Designing an antibody against an Algoriphagus nucleotidyltransferase domain

The surface this antibody covers is made of strands, neighbouring helices and their connecting loops, with hydrophobic side chains lying among charged ones. It belongs to a nucleotidyltransferase domain-containing protein from Algoriphagus. All structures and binding outcomes here are computed predictions, not experimental findings.

Target: MSDKEEIVKGIVDMASRKYPKSELYLFGSQANGNSKALSDYDILVLLDLDKVPLAKEIAIMDDFYELELRTGAVISPIVYSKSYWNKTRKSTQLFEKISNDAIRIK

Starting antibody Fv: VH: QVQLVQSGAEVKKPGASVKVSCKASGYTFTNNFMHWVRQAPGQGLEWIGYILPLIDESYYNQKFKNRVTMTRDTSTSTAYMELSRLRSEDTAVYYCARYINPRVGPRGAFDIWGQGTTLTVSS VL: DIQMTQSPSSLSASVGDRVTITCKASQSDSDSSYQYVNWYQQKPGKAPKLLIYATDNLQSGVPSRFSGSGSGTDFTLTISPVQAEDFATYYCQQEYSNIYTFGAGTKLELK

Folding the sequences together gives this model.
Amino acid sequence: MSDKEEIVKGIVDMASRKYPKSELYLFGSQANGNSKALSDYDILVLLDLDKVPLAKEIAIMDDFYELELRTGAVISPIVYSKSYWNKTRKSTQLFEKISNDAIRIK
Amino acid sequence: QVQLVQSGAEVKKPGASVKVSCKASGYTFTNNFMHWVRQAPGQGLEWIGYILPLIDESYYNQKFKNRVTMTRDTSTSTAYMELSRLRSEDTAVYYCARYINPRVGPRGAFDIWGQGTTLTVSS
Amino acid sequence: DIQMTQSPSSLSASVGDRVTITCKASQSDSDSSYQYVNWYQQKPGKAPKLLIYATDNLQSGVPSRFSGSGSGTDFTLTISPVQAEDFATYYCQQEYSNIYTFGAGTKLELK
């Protein structure tokens, strides 16, 4: 199992325990094959909530930070609710980038 | 052209195991979930589980959890489903199906199906 | 777990009729505004074929006489007008909480 496979599997395993109803997507350089040795693991986290409270978002960021410390990888999560993401569509350059190259991992 | 081509029909006795293959072509095998769904004669569709080939991660319907194993070979773009301790009620057509999200965020669907593999379990 | 209740179990129609098939998901305890169903057609001896995804999106290559609608837990497939080639069994399907569930099916028979 490559380092990339191990890191992505670790992310999926953590999310499956803590956010079982979530959808996760890998995007950016790790998704489109342009990764380098220090490239971020860009993760879109879509939660099964109507709104994501700030406290919940911070707790999720802390979970990913702990995994980052354990693995030595740079992991960059972005958190939205499923309903907000679905309604907002292509409102920003970020949504365009994610839509073009994301891989669903959970 | 996107295709899923499955292995041929199987006849097994109760207690045996079967391993069905599903060879993918025309798309990036590693980046898409592969599911297995079965259909007993005259019955509806029943979901068995999936594998994400990218990370060799599988998840099973609880009904089958102790008897099913899903694996893959990325070098041949082939998914496998093995079902053990076969019973007569496992007689069914077994399908592999690709699950795809046409848009990031919206729920996906089974857009491409294999032709099916008939399993007959009889003494 | 989510159960899908599909009705009717069978129906007969003539070419030219308008047909509706319904699918009810059991109640969700979370944000149900993202719940959706997919619809599949299956002819005898063949694999299922995707018709409608994400409730109301027509799959490429599927005739526009097929349409889907619904929200919350109630979803509908409509065929209008019915053609001779539409004789088949129709299944709804949902993914929810990493569980993939099919309805029991609706057999459409031509008169």
């Amino acid at each position: 199992m490559s380092d990339k496979e191990e890191i992505v599997k670790g992310i999926v395993d953590m999310a499956s325990r803590k956010y079982p109803k979530s959808e996760l997507y890998l995007f950016g350089s790790q998704a489109n094959g342009n990764s380098k040795a220090l490239s971020d693991y860009d993760i879109l986290v879509l939660l099964d909530l109507d709104k994501v409270p700030l406290a919940k978002e911070i707790a999720i960021m802390d979970d990913f930070y702990e995994l980052e410390l354990r693995t030595g990888a740079v992991i960059s999560p972005i958190v939205y609710s499923k309903s907000y993401w679905n309604k907002t569509r292509k409102s920003t350059q970020l949504f365009e980038k994610i839509s073009n190259d994301a891989i669903r991992i959970k | 052209q996107v295709q899923l081509v499955q292995s041929g029909a199987e006849v097994k006795k109760p207690g045996a195991s079967v391993k069905v293959s599903c060879k993918a072509s025309g798309y990036t095998f590693t980046n898409n979930f592969m599911h297995w769904v079965r259909q007993a004669p005259g019955q509806g569709l029943e979901w068995i589980g999936y594998i994400l080939p990218l990370i060799d991660e599988s998840y099973y319907n609880q009904k089958f959890k102790n008897r099913v194993t899903m694996t893959r070979d990325t070098s041949t773009s082939t998914a496998y489903m093995e079902l053990s301790r076969l019973r007569s009620e496992d007689t069914a057509v077994y399908y592999c199906a690709r699950y795809i999200n046409p848009r990031v965020g919206p729920r996906g669907a089974f857009d491409i199906w294999g032709q099916g593999t008939t399993l007959t379990v009889s003494s | 777990d989510i159960q899908m209740t599909q009705s009717p179990s069978s129906l007969s129609a003539s070419v030219g009729d308008r047909v509706t098939i319904t699918c009810k998901a059991s109640q969700s305890d979370s944000d149900s505004s993202y719940q959706y169903v997919n619809w599949y057609q299956q002819k005898p001896g063949k694999a299922p074929k995707l018709l409608i995804y994400a409730t109301d999106n027509l799959q490429s290559g599927v005739p526009s006489r097929f349409s889907g609608s619904g929200s919350g837990t109630d979803f509908t497939l409509t065929i209008s007008p019915v053609q001779a080639e539409d004789f088949a069994t129709y299944y709804c399907q949902q993914e929810y909480s990493n569980i993939y569930t099919f309805g029991a099916g609706t057999k459409l028979e031509l008169k």

Antibody residues are marked HC (heavy chain) or LC (light chain), and unmarked residues are the target's. Numbering runs sequentially along each chain, not by an antibody scheme.

1. HC Ile55, in CDR-H2, rests against Val8, Lys9 and Val12 on a target helix. Is swapping HC Ile55 to Val an upgrade or a downgrade for binding? Result: a predicted downgrade, so isoleucine stays. Valine reaches only Val8. It is one carbon smaller and probably leaves part of this hydrophobic patch uncovered.

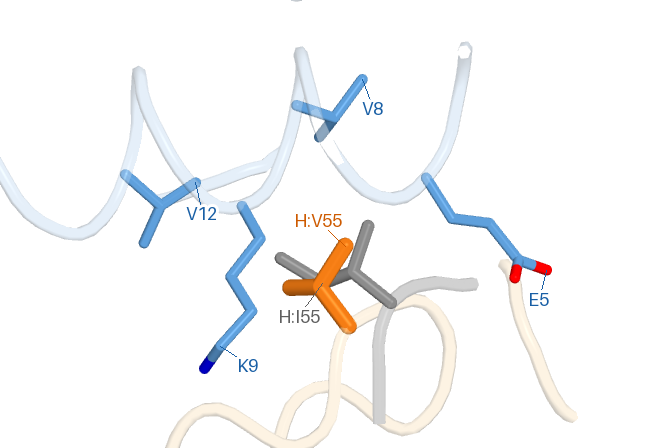
HC Ile55 to Val beside target Val8, Lys9 and Val12, with the old side chain gray, the new one orange and target residues blue. Dashes in these pictures mark polar contacts in a single prediction; the text counts only contacts that most of the models share.

2. HC Val104, in CDR-H3, lies against Tyr25 and Trp85, with a backbone hydrogen bond to the latter. LC Ser97, in CDR-L3, touches Lys21. How would you rate HC Val104 to Pro together with LC Ser97 to Asn? Result: beneficial, the prediction says, and both swaps carry forward. Proline keeps valine's contacts and adds Leu44 and Ser99, while asparagine still touches Lys21. Elsewhere, LC Asp31 loses a hydrogen bond to Ser83 and nears the like-charged Asp48. The proline ring may fit more snugly and stiffen the loop, although neither swap is tested alone.

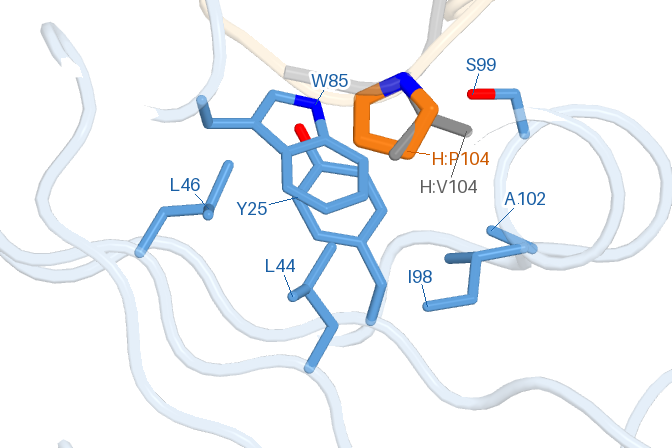
HC Val104 to Pro among target Tyr25, Leu44, Trp85 and Ser99.

3. LC Asn98, in CDR-L3, has no lasting contact with the target. Does LC Asn98 to Glu make a better binder than the best design so far? Result: no, they are predicted to be on par, and the swap is dropped. Glutamate forms a salt bridge with Lys106, but the cost of drawing both charges away from water may cancel the gain.

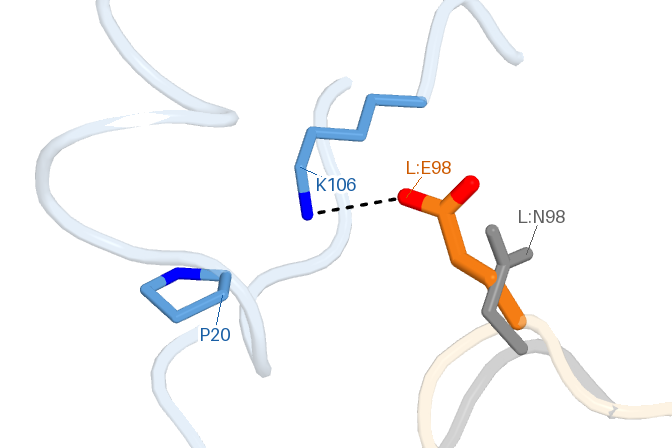
LC Asn98 to Glu near target Pro20 and Lys106.

4. HC Ile55 now touches Glu5 as well as Val8, Lys9 and Val12. If you swap HC Ile55 to Tyr, does binding go down? Result: yes, predicted binding drops sharply, and isoleucine stays. The complex cannot be modelled reliably, so there are no new contacts to read. With valine apparently too small, tyrosine is plausibly too bulky.

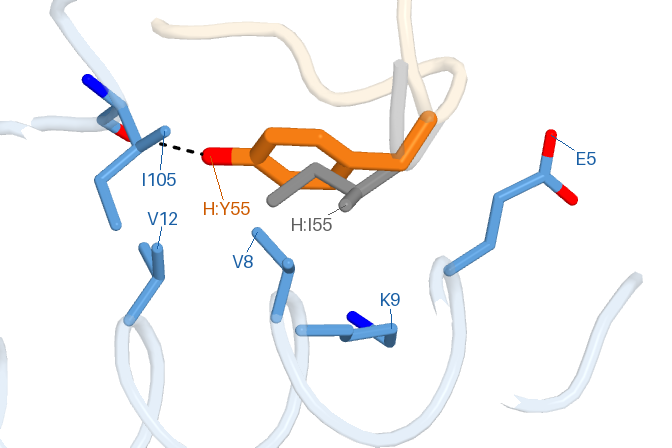
HC Ile55 to Tyr with target Glu5, Val8, Lys9 and Val12.

5. HC Gly105, in CDR-H3, makes a backbone hydrogen bond to Tyr25. LC Tyr34, in CDR-L1, hydrogen bonds to Asp48 and leans on Lys82 and Ser83. What do you expect from HC Gly105 to Asn plus LC Tyr34 to Gln? Result: diminished binding is predicted, and neither is kept. Both positions lose hold of the target, the antibody shifts, and HC Pro104 leaves Tyr25 and Leu44. A new salt bridge from HC Arg107 to Glu23 apparently does not compensate. The loop may need glycine's small size, but either swap could be responsible.

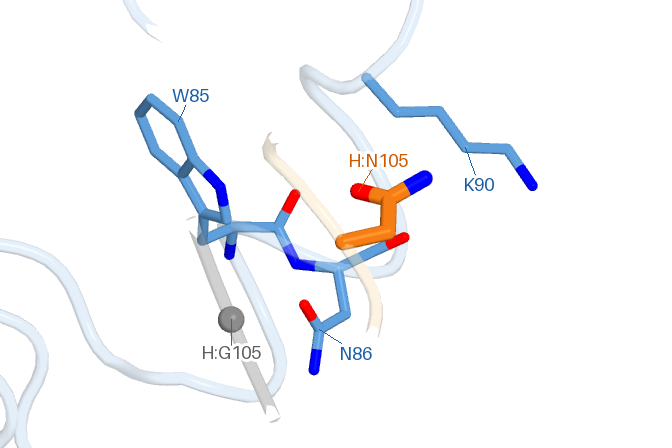
HC Gly105 to Asn near target Trp85, Asn86 and Lys90, with the old binder laid onto the new pose.

6. HC Arg103, in CDR-H3, lies against Phe95. True or false: swapping HC Arg103 to Glu costs some binding? Result: false; predicted binding rises, and the swap joins the best design so far. Glutamate forms a salt bridge with Arg89, HC Asn101 gains a hydrogen bond to Arg104, and LC Asp31 no longer sits close to Asp48. With Arg89 and Lys90 on the nearby target loop, a negative charge probably suits this spot better than a positive one.

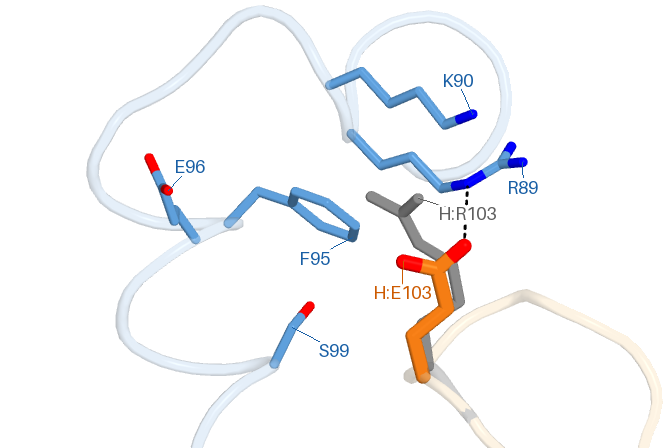
HC Arg103 to Glu beside target Arg89, Lys90 and Phe95.

7. HC Pro106, in CDR-H3, only grazes Asn86, and LC Asn98 has no stable partner on the target. Is HC Pro106 to Ile with LC Asn98 to Glu an upgrade or a downgrade? Result: neither; a sideways move in the model, and both are dropped. Isoleucine meets Arg89, and glutamate brushes Pro20 and Lys106. HC Tyr99 gains a hydrogen bond to Arg104, but HC Asn101 loses its bonds to Tyr25 and Arg104, so gains and losses may balance.

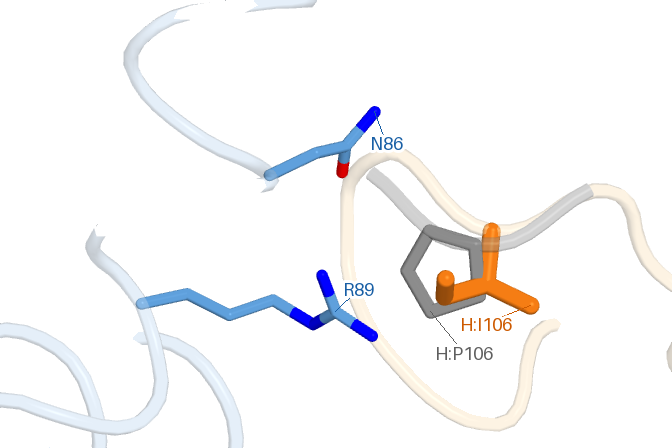
HC Pro106 to Ile near target Asn86 and Arg89.

8. LC Tyr34 now rests on Lys82 and Ser83 and hydrogen bonds to the Ser83 backbone. LC Gln59, in CDR-L2, makes no regular contact. How would you rate LC Tyr34 to Asp with LC Gln59 to Glu? Result: neutral, by prediction, so neither is kept. Aspartate hydrogen bonds to Asn86, while glutamate finds no partner. The new bond may replace the old contacts, or those contacts may matter little.

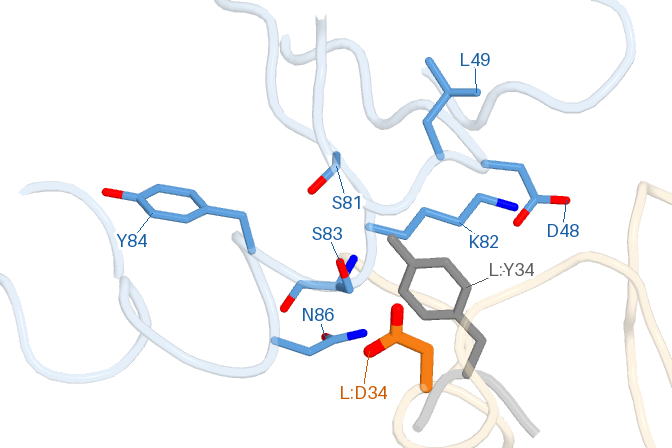
LC Tyr34 to Asp beside target Lys82, Ser83 and Asn86.

9. Neither LC Val37, in CDR-L1, nor LC Asn98 consistently touches the target. Does LC Val37 to Ala with LC Asn98 to Glu beat the best design so far? Result: no, their computed binding is on par, and both are set aside. Alanine gains no contact, and the salt bridge to Lys106 returns, again without benefit. Possibly offsetting it, LC Glu95 nears the like-charged Glu23 and HC Asn101 loses its bond to Arg104.

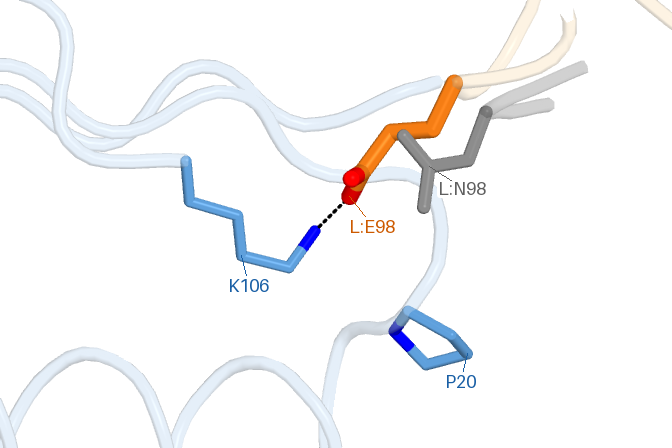
LC Asn98 to Glu with target Pro20 and Lys106.

10. HC Ser58, in CDR-H2, has no steady partner, while LC Tyr34 sits on Lys82 and Ser83. If you introduce HC Ser58 to Thr and LC Tyr34 to Asp, does binding go down? Result: no, it holds steady in the model, and the design stays as it is. Threonine adds no contact, aspartate just skims Asn86, and HC Glu57 settles against Val12. The tyrosine ring appears dispensable.

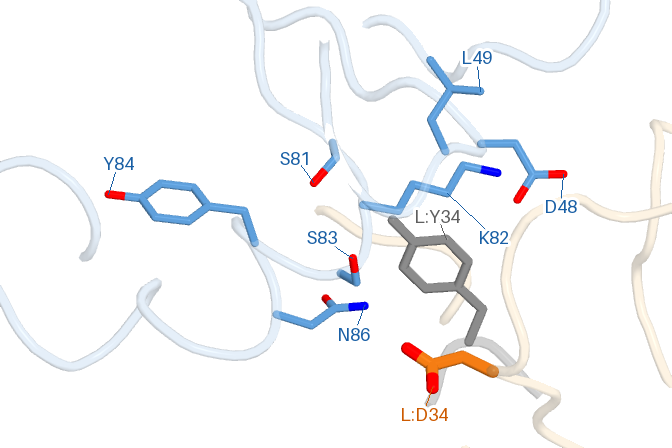
LC Tyr34 to Asp near target Lys82, Ser83 and Asn86.

11. HC Phe33, in CDR-H1, lies along Arg104, Ile105 and Lys106 on a target strand. HC Tyr99, in CDR-H3, lightly touches Arg104. What do you expect from HC Phe33 to Tyr with HC Tyr99 to Asn? Result: greatly diminished binding is predicted, and both are rejected. The new tyrosine touches only Arg104, asparagine makes no lasting contact, and the antibody shifts. HC Asn101 loses its bonds to Tyr25 and Arg104 and bonds to the Ala102 backbone instead. The added hydroxyl may fit poorly, or the lost ring may have supported CDR-H3; this trial cannot separate the two.

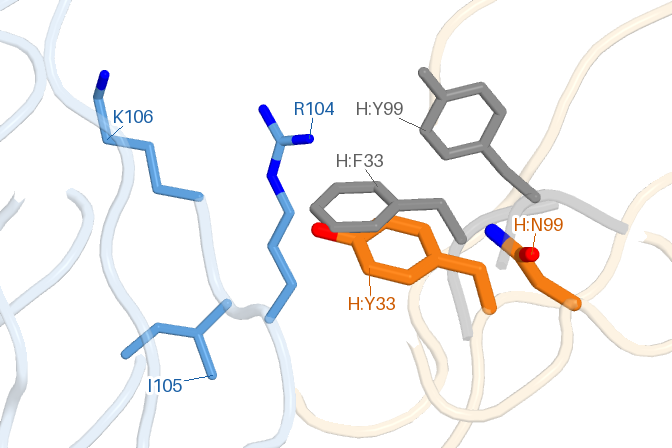
HC Phe33 to Tyr and HC Tyr99 to Asn beside target Arg104, Ile105 and Lys106.

12. LC Tyr34 still contacts Lys82 and Ser83. True or false: LC Tyr34 to Asp, on its own, costs binding? Result: false; predicted binding is retained, though the swap is not adopted. Aspartate hardly reaches Asn86, and HC Tyr99 gains a hydrogen bond to Arg104. With no second swap involved, this is firmer evidence that the contacts of LC Tyr34 can be spared.

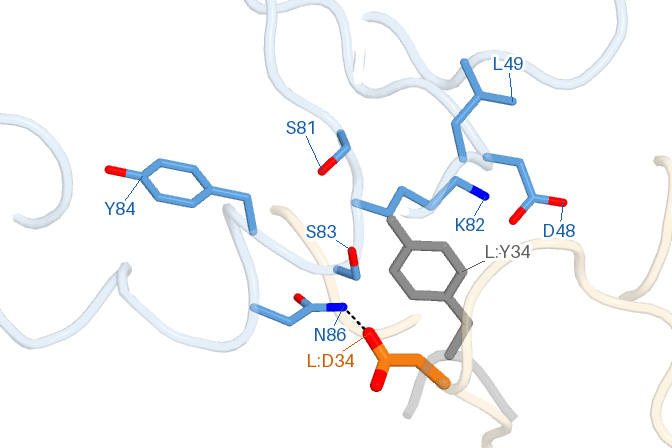
LC Tyr34 to Asp with target Asp48, Lys82, Ser83 and Asn86.

13. HC Phe33 spans Arg104, Ile105 and Lys106. Is HC Phe33 to Trp an upgrade or a downgrade? Result: neither; a predicted sideways move, so phenylalanine stays. Tryptophan keeps Arg104 and Lys106 and hydrogen bonds to the Arg104 backbone, but gives up Ile105, while HC Asn101 and LC Asn97 lose contacts too. The larger ring seems to trade about as much as it gains.

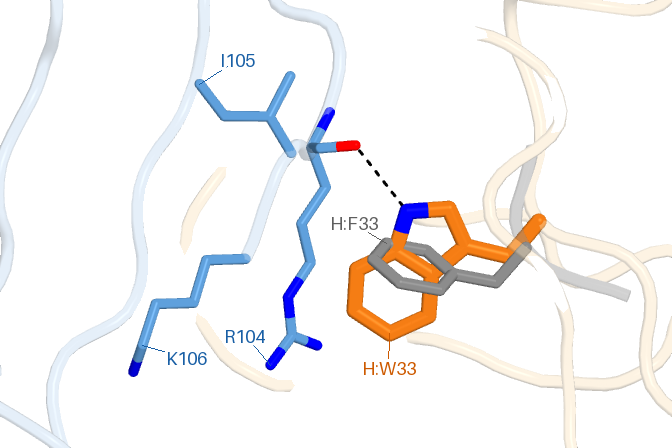
HC Phe33 to Trp against target Arg104, Ile105 and Lys106.

14. LC Tyr34 touches Lys82 and hydrogen bonds to the Ser83 backbone, while LC Tyr96, in CDR-L3, grazes Lys21. How would you rate LC Tyr34 to Phe with LC Tyr96 to Ala? Result: neutral in the model, and neither carries forward. Phenylalanine rests on Ser83 and Asn86 without the hydrogen bond, and alanine loses touch with the target. Neither lost interaction seems important.

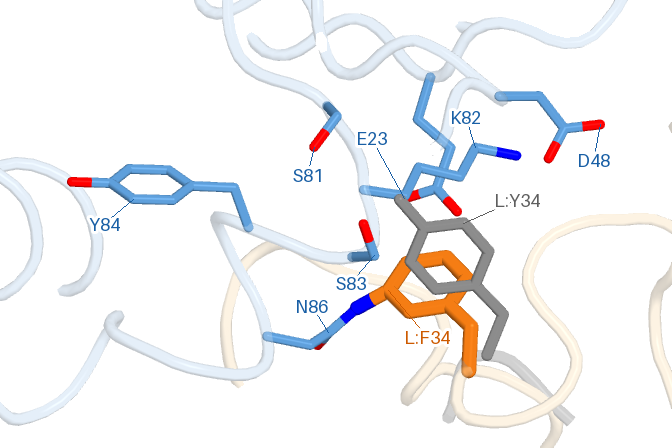
LC Tyr34 to Phe beside target Lys82, Ser83 and Asn86.

15. HC Asn101, in CDR-H3, lies against Tyr25 and hydrogen bonds to both it and Arg104. Is the HC Asn101 to Pro version a better binder than the best design so far? Result: no, it is predicted to be far poorer, and asparagine stays. Proline touches Arg104 but makes neither bond. Trial 7 loses those same bonds at no net cost, so proline's constraint on the backbone probably contributes too.

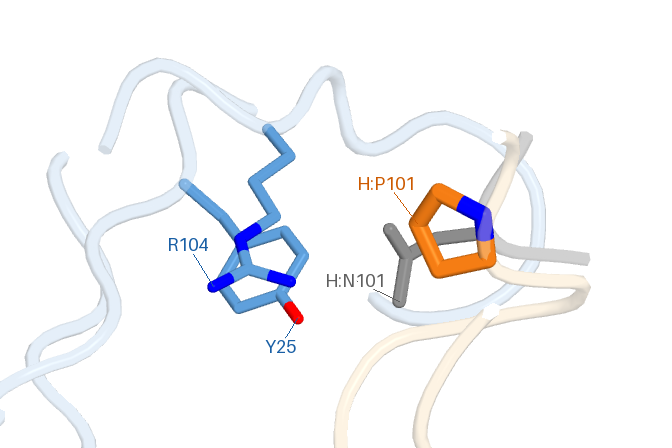
HC Asn101 to Pro with target Tyr25 and Arg104.

16. LC Tyr34 lies on the helix residues Lys82 and Ser83. If you swap LC Tyr34 to Lys, does binding go down? Result: no, it is predicted to hold steady, and tyrosine stays. Lysine finds no stable contact, though HC Glu103 gains a salt bridge with Lys90. Since this position tolerates either charge, the glycine swap looks the likelier cause of the loss in trial 5.

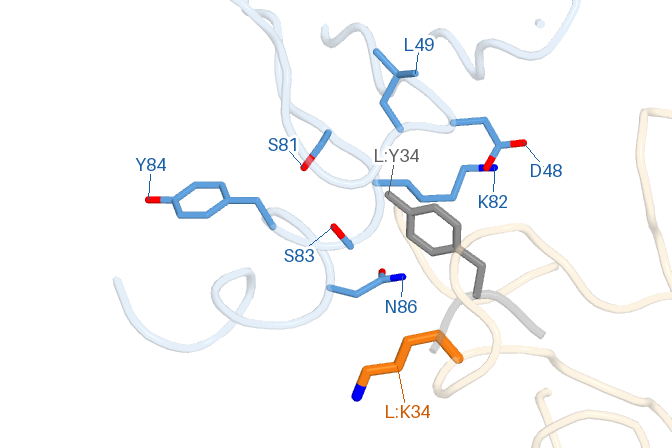
LC Tyr34 to Lys near target Lys82, Ser83 and Asn86.

The best design overall carries HC Arg103 to Glu, HC Val104 to Pro and LC Ser97 to Asn. It is predicted to bind far better than the start, with a confidently modelled interface.

Final antibody Fv: VH: QVQLVQSGAEVKKPGASVKVSCKASGYTFTNNFMHWVRQAPGQGLEWIGYILPLIDESYYNQKFKNRVTMTRDTSTSTAYMELSRLRSEDTAVYYCARYINPEPGPRGAFDIWGQGTTLTVSS VL: DIQMTQSPSSLSASVGDRVTITCKASQSDSDSSYQYVNWYQQKPGKAPKLLIYATDNLQSGVPSRFSGSGSGTDFTLTISPVQAEDFATYYCQQEYNNIYTFGAGTKLELK

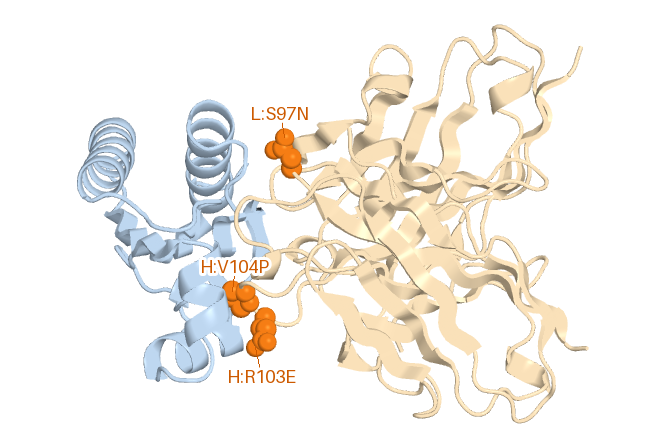
The whole final complex, with the target pale blue, the binder pale orange and side chains that differ from the start as orange spheres.

The predictions favor an interface carried mainly by the heavy chain. In CDR-H3, they favor an acid at HC 103 facing Arg89, and asparagine at HC 101 bonding to Tyr25 and Arg104. A compact, nonpolar proline at HC 104 fits against Tyr25, Leu44 and Trp85, though its gain is seen only together with LC Asn97. HC 55 does best with a medium-sized hydrophobic side chain, isoleucine, against Val8 and Val12, and HC 33 accepts phenylalanine or tryptophan along the Arg104 strand. Salt bridges from HC Glu57 to Lys9 and from LC Glu95 to Arg104 appear in both the starting and final designs but go untested.

The predictions argue against valine or tyrosine at HC 55 and proline at HC 101. Less certainly, since the evidence comes from paired swaps, they favor keeping HC Gly105 and HC Tyr99 and avoiding tyrosine at HC 33. LC 34 tolerates varied side chains, and an extra salt bridge from LC 98 to Lys106 brings no predicted gain.